The target was the bacterial adaptor protein ClpS core domain-containing protein.

Target sequence: MSQTTLEPQIQDTDTGGSRWMVVIFNNDHNSADEVVNVIMEATACDIQEAYIEMWEAHTFGKASVHFAGHDECESVAAIISQIGVKTEVSLEWPE

Starting minibinder sequence: SPKWNVSLEQYAYMAKLFRMLIANSRLSEKEKRELYDLVEQMEAAESKDEKDRYGYIIMARLRQ

Predicted complex (target, then binder):
Amino acid sequence: MSQTTLEPQIQDTDTGGSRWMVVIFNNDHNSADEVVNVIMEATACDIQEAYIEMWEAHTFGKASVHFAGHDECESVAAIISQIGVKTEVSLEWPE
Amino acid sequence: SPKWNVSLEQYAYMAKLFRMLIANSRLSEKEKRELYDLVEQMEAAESKDEKDRYGYIIMARLRQ
């Protein structure tokens, strides 16, 4: 019983479509305050980052607010969607 | 086109954030002065639509 088991595998650094993002879309029924607050709740970012992301969507129609694995992005999108903001979970890299 | 409901207080806060972003940018001092002037114009604008037009220019310049 002298063999060492190799444990680490470096496979999670593959950038070929394994990174996901959450995109939020502007609308005319939410207030800026509630959008900032839900971004902070969902992503755990600070208020300045949340404001900038909210303003990006206000200005350009949409903004990326989170980058993570797929399941985390789905959880973030679900929280943001609770206040009626449209969300999309997509790969960071287009095909 | 649909846009968040933004209060005048929030436009004032965003003007503060724009000044911070401009100060920390890699833009030249001449370009920074031009953007600071646009922030003042956004603050002075009488309508939210006009404020948003200035905000668009500022954001577009900062994305570069």

Nothing was measured, and all structures and effects on binding were predicted by a model.

The first variant was K3Q/M20L. In the binder's N-terminal loop, K3 formed a backbone hydrogen bond with target N27 and lay against H58, while M20, in helix 1, rested on target Q48. Predicted binding was essentially unaffected. Q3 kept the lysine's contacts and added a hydrogen bond to the backbone of target H58, whereas L20 only grazed Q48. The effects may have been small or may have cancelled, and the starting design remained the parent sequence.

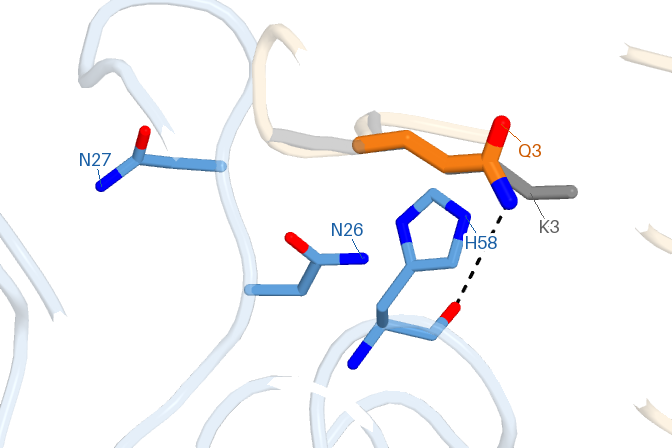
K3Q beside target N26, N27 and H58, with the old side chain gray, the new one orange and target residues blue. Dashes in these pictures mark polar contacts in a single prediction; the text counts only contacts that most of the models share.

P2S/Y11N replaced a loop proline, which lay against target N27 and D28, and a helix 1 tyrosine, which leaned on target W55. Much weaker binding was computed. S2 retained only the proline's backbone hydrogen bond to target N26, and N11 scarcely reached W55. Small polar side chains probably could not replace the surfaces of the rings, although the cost of each change was not separated.

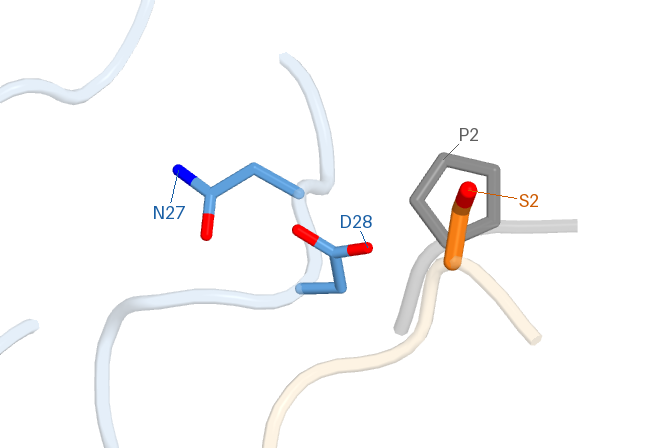
P2S beside target N27 and D28.

The L21W variant enlarged a helix 1 residue that touched target I52. It was predicted to bind about as well as the parent sequence. W21 still met I52, while binder M20 lost its contact with target Q48. The larger ring found no new partner, suggesting that leucine already offered enough nonpolar surface.

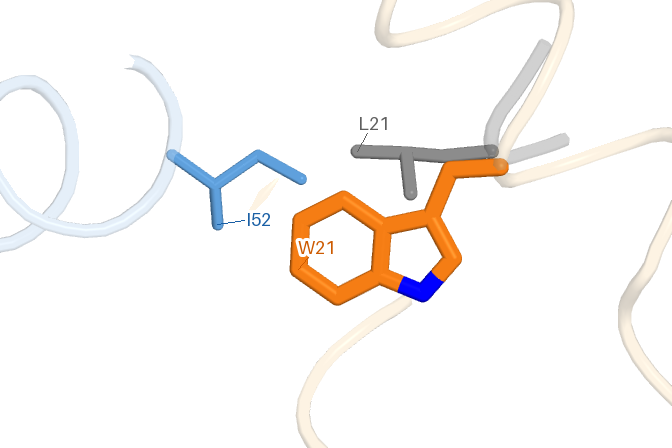
L21W beside target I52.

D52T altered a helix 3 aspartate that lay against target H58 and formed a hydrogen bond with it. Modelled binding was greatly diminished. T52 lost the bond and made only glancing contact. The carboxylate probably gave the histidine a well-placed polar partner that the shorter, branched threonine could not supply.

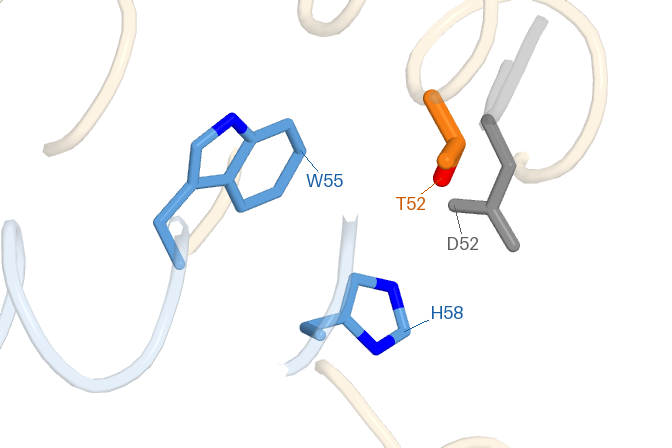
D52T beside target W55 and H58.

K3L/M14H changed the loop lysine that contacted target N27 and H58, together with a helix 1 methionine lying on target W55. The computation gave much weaker binding. The binder could not be placed reliably, so no new contacts could be assigned. A polar, less flexible histidine may have suited the tryptophan surface poorly, but the leucine could also have been responsible.

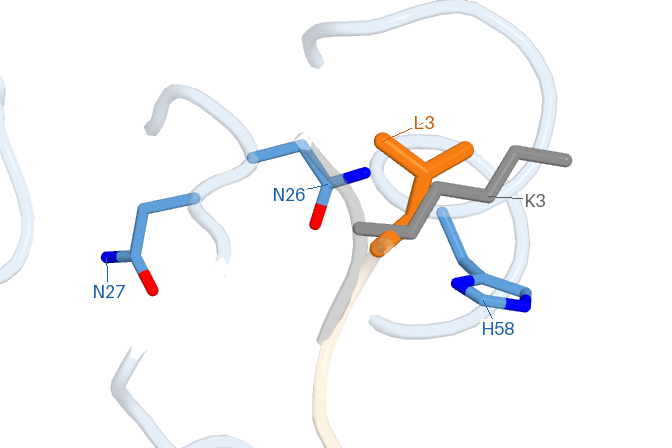
K3L beside target N26, N27 and H58.

In the N5I/E31D variant, the replaced loop asparagine had formed backbone-to-backbone hydrogen bonds with target N30 and A32, and the helix 2 glutamate had made no lasting target contact. The variant was predicted to be a much stronger binder and became the parent sequence. I5 kept the backbone bonds and also lay along target D28, H29, N30 and S31, while D31 stayed off the interface. Position 5 was thus the likelier source of the gain, whether through the arrival of isoleucine or the removal of asparagine, but neither change was tested alone.

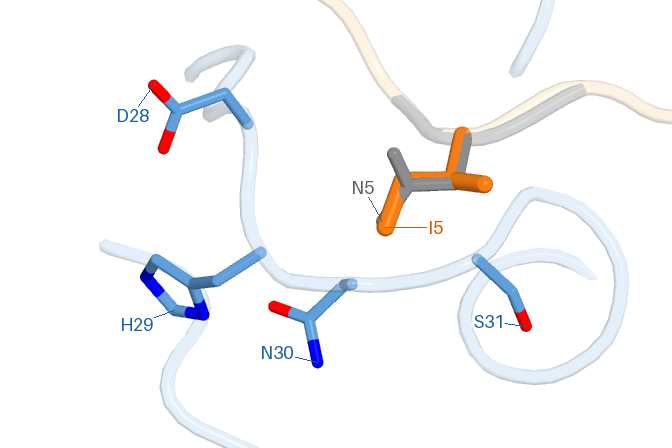
N5I beside target D28, H29, N30 and S31.

W4N/R63F altered both ends of the binder. Loop residue W4 filled a pocket lined by target F25, N26, N27, N30, V35, M54, A57, H58 and V85, while R63, in helix 3, formed a salt bridge with target E56 and lay on F60. Predicted binding was greatly diminished. N4 made hydrogen bonds to target N26, N27 and H58 but lost the pocket packing, and F63 only brushed target I52 and E56. Binder P2, K3 and I5 also lost contacts. Both the vacated pocket and the broken salt bridge plausibly contributed.

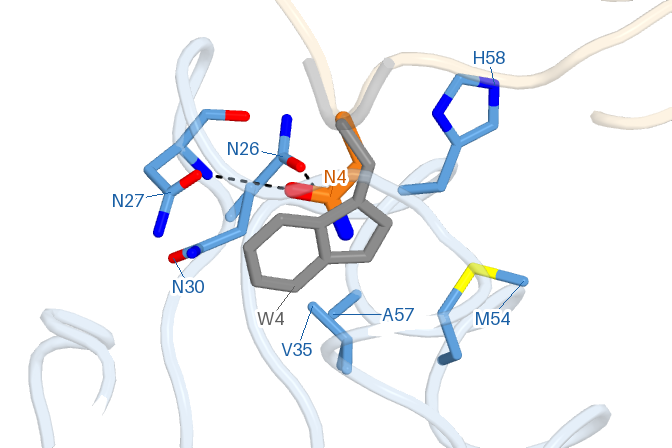
W4N among target N26, N27, N30, V35, M54, A57 and H58.

M59P removed a helix 3 methionine that spanned target W55, E56, T59 and F60. Weaker binding was computed. P59 made no persistent contact, and binder V6 parted from target W55. New contacts from binder W4 to target A32 and from the binder G55 backbone to target W55 did not compensate. Proline probably lacked the reach to cover this patch and may also have distorted the helix.

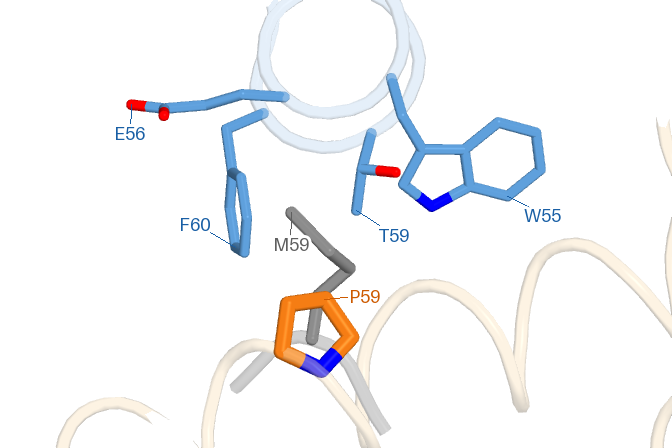
M59P beside target W55, E56, T59 and F60.

The I5M/Y13M variant placed methionines where the loop isoleucine ran along target D28 to S31 and where a helix 1 tyrosine met target Y51. It was predicted to be the weaker binder. M5 kept the backbone bonds but lost D28, M13 still touched Y51, and binder Q10 and L17 gained contacts with target A32 and I52, respectively. These contacts did not clearly explain the decline, although the loss of an aromatic partner for Y51 may have mattered.

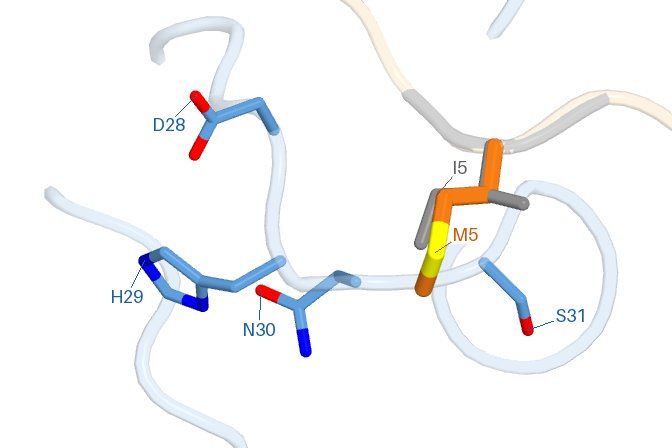
I5M beside target D28, H29, N30 and S31.

M20E introduced a charge where the helix 1 methionine rested on target Q48. Modelled binding was essentially unaffected, and the change was not kept. E20 formed a hydrogen bond with Q48 in place of the packing. Together with the earlier leucine, this suggested a tolerant position at the edge of the interface.

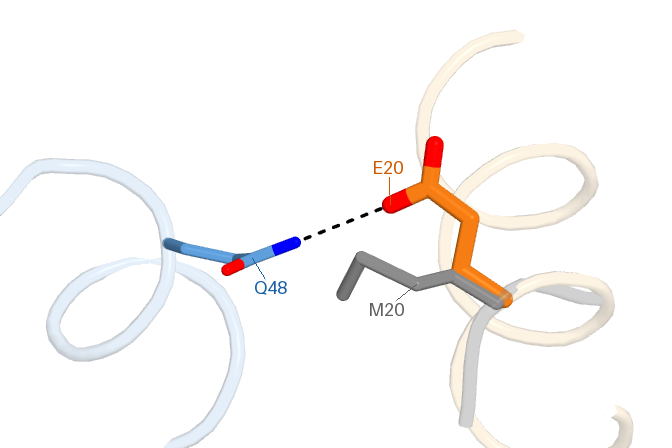
M20E beside target Q48.

G55S added a side chain to a helix 3 position that had no lasting target contact. Tighter binding was computed, and the variant became the parent sequence. Binder S55 formed a hydrogen bond with target W55, while binder I5 lost its contact with target D28. Serine was apparently small enough to fit beside the tryptophan and give it a polar partner. Replacing glycine may also have steadied the helix.

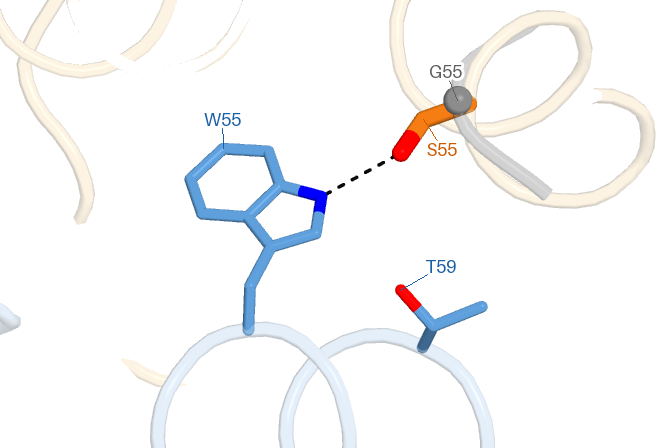
G55S beside target W55 and T59.

The A60V variant enlarged a helix 3 alanine that only just reached target F60. It was predicted to be neither clearly stronger nor weaker and was not carried forward. V60 did settle against F60, but binder Y56, M59 and R63 already contacted that ring, perhaps leaving little to gain.

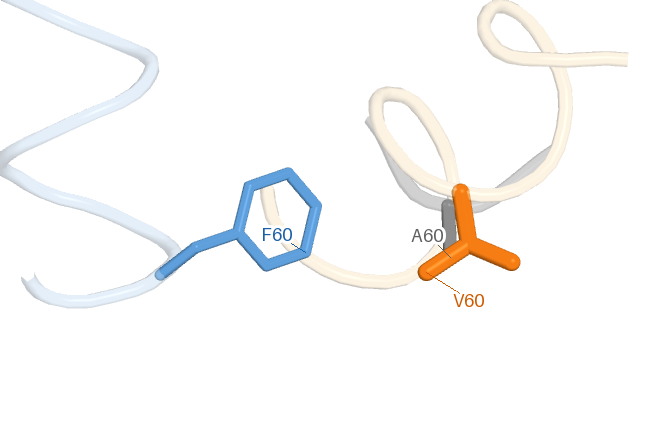
A60V beside target F60.

W4F/Y54F changed the pocket-filling tryptophan and a helix 3 tyrosine without persistent target contacts. Predicted binding was largely unaffected, and the parent sequence was retained. F4 kept the backbone bonds and still lay against target N26, N27, V35, M54, A57 and H58. It gave up target F25, N30 and V85 and the tryptophan's hydrogen bond to the M54 backbone, while binder F54 stayed off the interface. A smaller aromatic ring therefore seemed sufficient for the pocket.

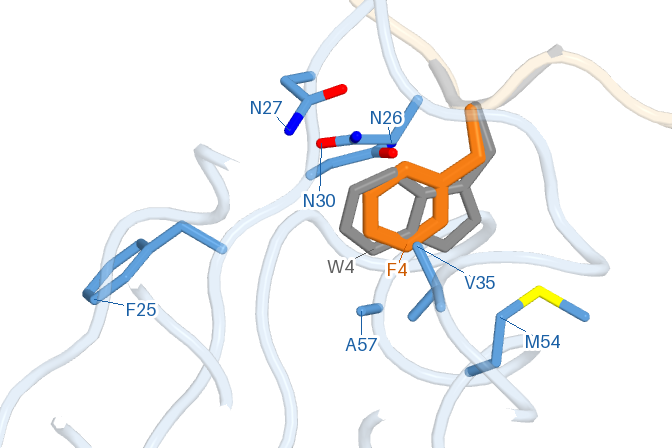
W4F among target F25, N26, N27, N30, V35, M54 and A57.

V6I/L17A enlarged a loop valine touching target W55 and H58 and shortened a helix 1 leucine touching target Q48 and Y51. The computation gave weaker binding. I6 kept the valine's partners, whereas A17 no longer held any contact. Loss of the leucine's nonpolar reach was the simpler explanation, though crowding by I6 could not be excluded.

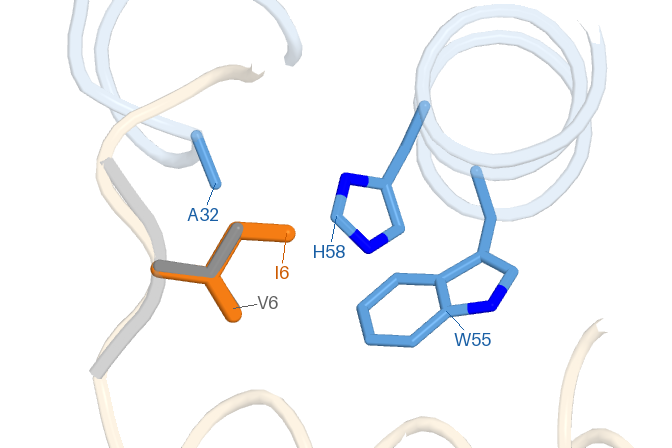
V6I beside target A32, W55 and H58.

The I5S variant put a small polar residue where the loop isoleucine lay against target H29, N30 and S31. Its predicted binding was about equal to that of the parent sequence, which was retained. S5 lost that packing but preserved the backbone bonds to target N30 and A32, and binder W4 gained contacts with target I24 and S31. The backbone thus seemed more important here than side-chain bulk, so isoleucine packing alone was unlikely to explain the earlier gain from N5I/E31D.

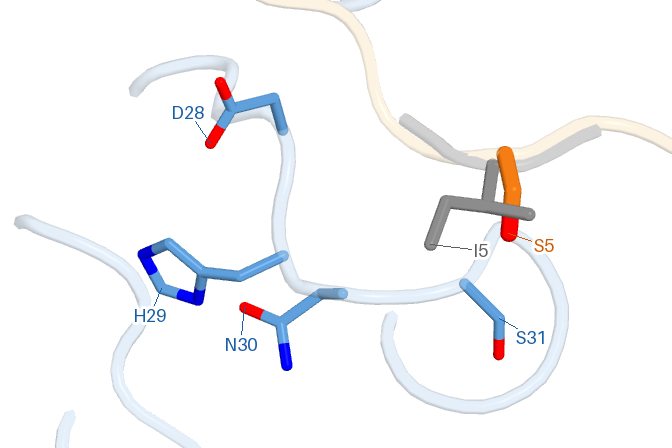
I5S beside target D28, H29, N30 and S31.

K3W/W4D replaced the loop lysine beside target N27 and H58 and the neighboring tryptophan in the pocket. Modelled binding was diminished. W3 took over the pocket, contacting target V35, M54, A57 and V85 among others, while D4 only skimmed N26, N27 and H58. Binder P2 lost its backbone bond to target N26, and binder I5 lost its backbone bond to target N30 and its contact with H29. The loop appeared to have shifted register, filling the pocket at the expense of its backbone pairing.

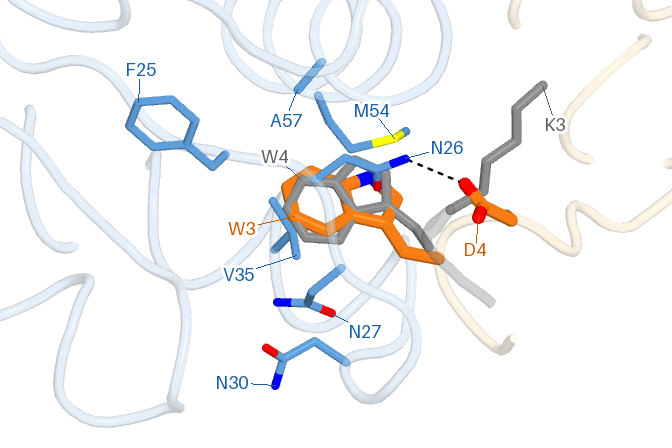
K3W/W4D among target F25, N26, N27, N30, V35, M54 and A57.

Y56H exchanged a helix 3 tyrosine lying on target T59 and F60 for a smaller ring. Essentially unaltered binding was computed, and the change was not kept. H56 touched the same residues, suggesting that either flat ring could cover this surface.

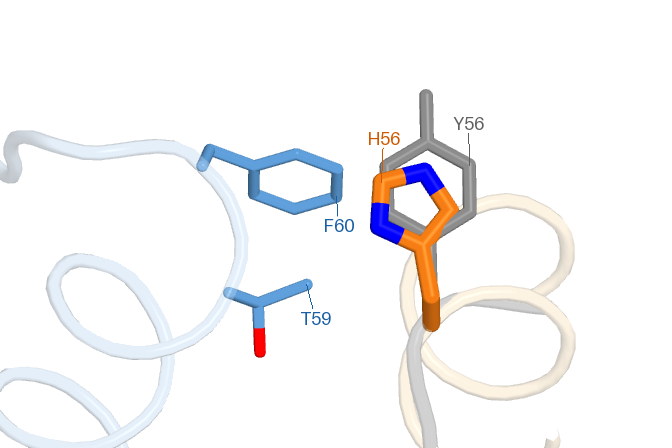
Y56H beside target T59 and F60.

The best design overall carried N5I/E31D/G55S. It was predicted to bind much more strongly than the starting design, and its interface was modelled with confidence.

Final sequence: SPKWIVSLEQYAYMAKLFRMLIANSRLSEKDKRELYDLVEQMEAAESKDEKDRYSYIIMARLRQ

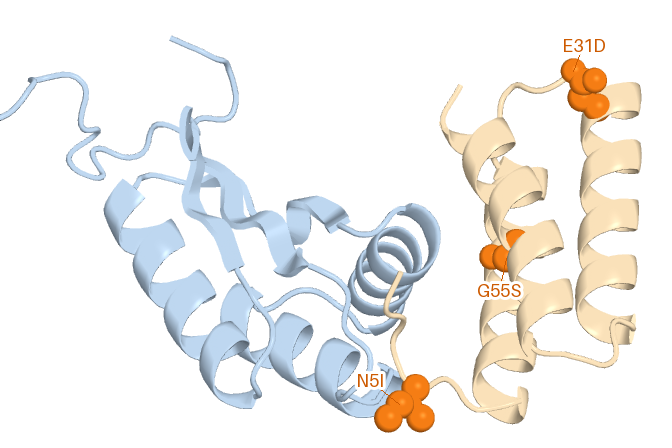
The final complex, with the target pale blue, the binder pale orange and the side chains that differ from the start as orange spheres.

For this target, the predictions favored an N-terminal binder loop whose backbone paired with target N26, N27, N30 and A32 while tryptophan or phenylalanine at position 4 filled the pocket around target V35, M54 and A57. Isoleucine and serine both served at position 5. In helix 3, they favored aspartate at 52 for target H58, serine at 55 for target W55, and a long nonpolar methionine at 59. Paired changes pointed less directly to keeping binder P2 against the target loop, Y11 and M14 on target W55, Y13 and L17 on target Y51, and R63 opposite target E56. Binder positions 20, 21, 56 and 60 tolerated the substitutions tried without predicted gain. The predictions argued against small polar residues at position 4, moving the aromatic anchor along the loop, threonine at 52, proline at 59, and trimming the side chains that covered target Y51 and W55.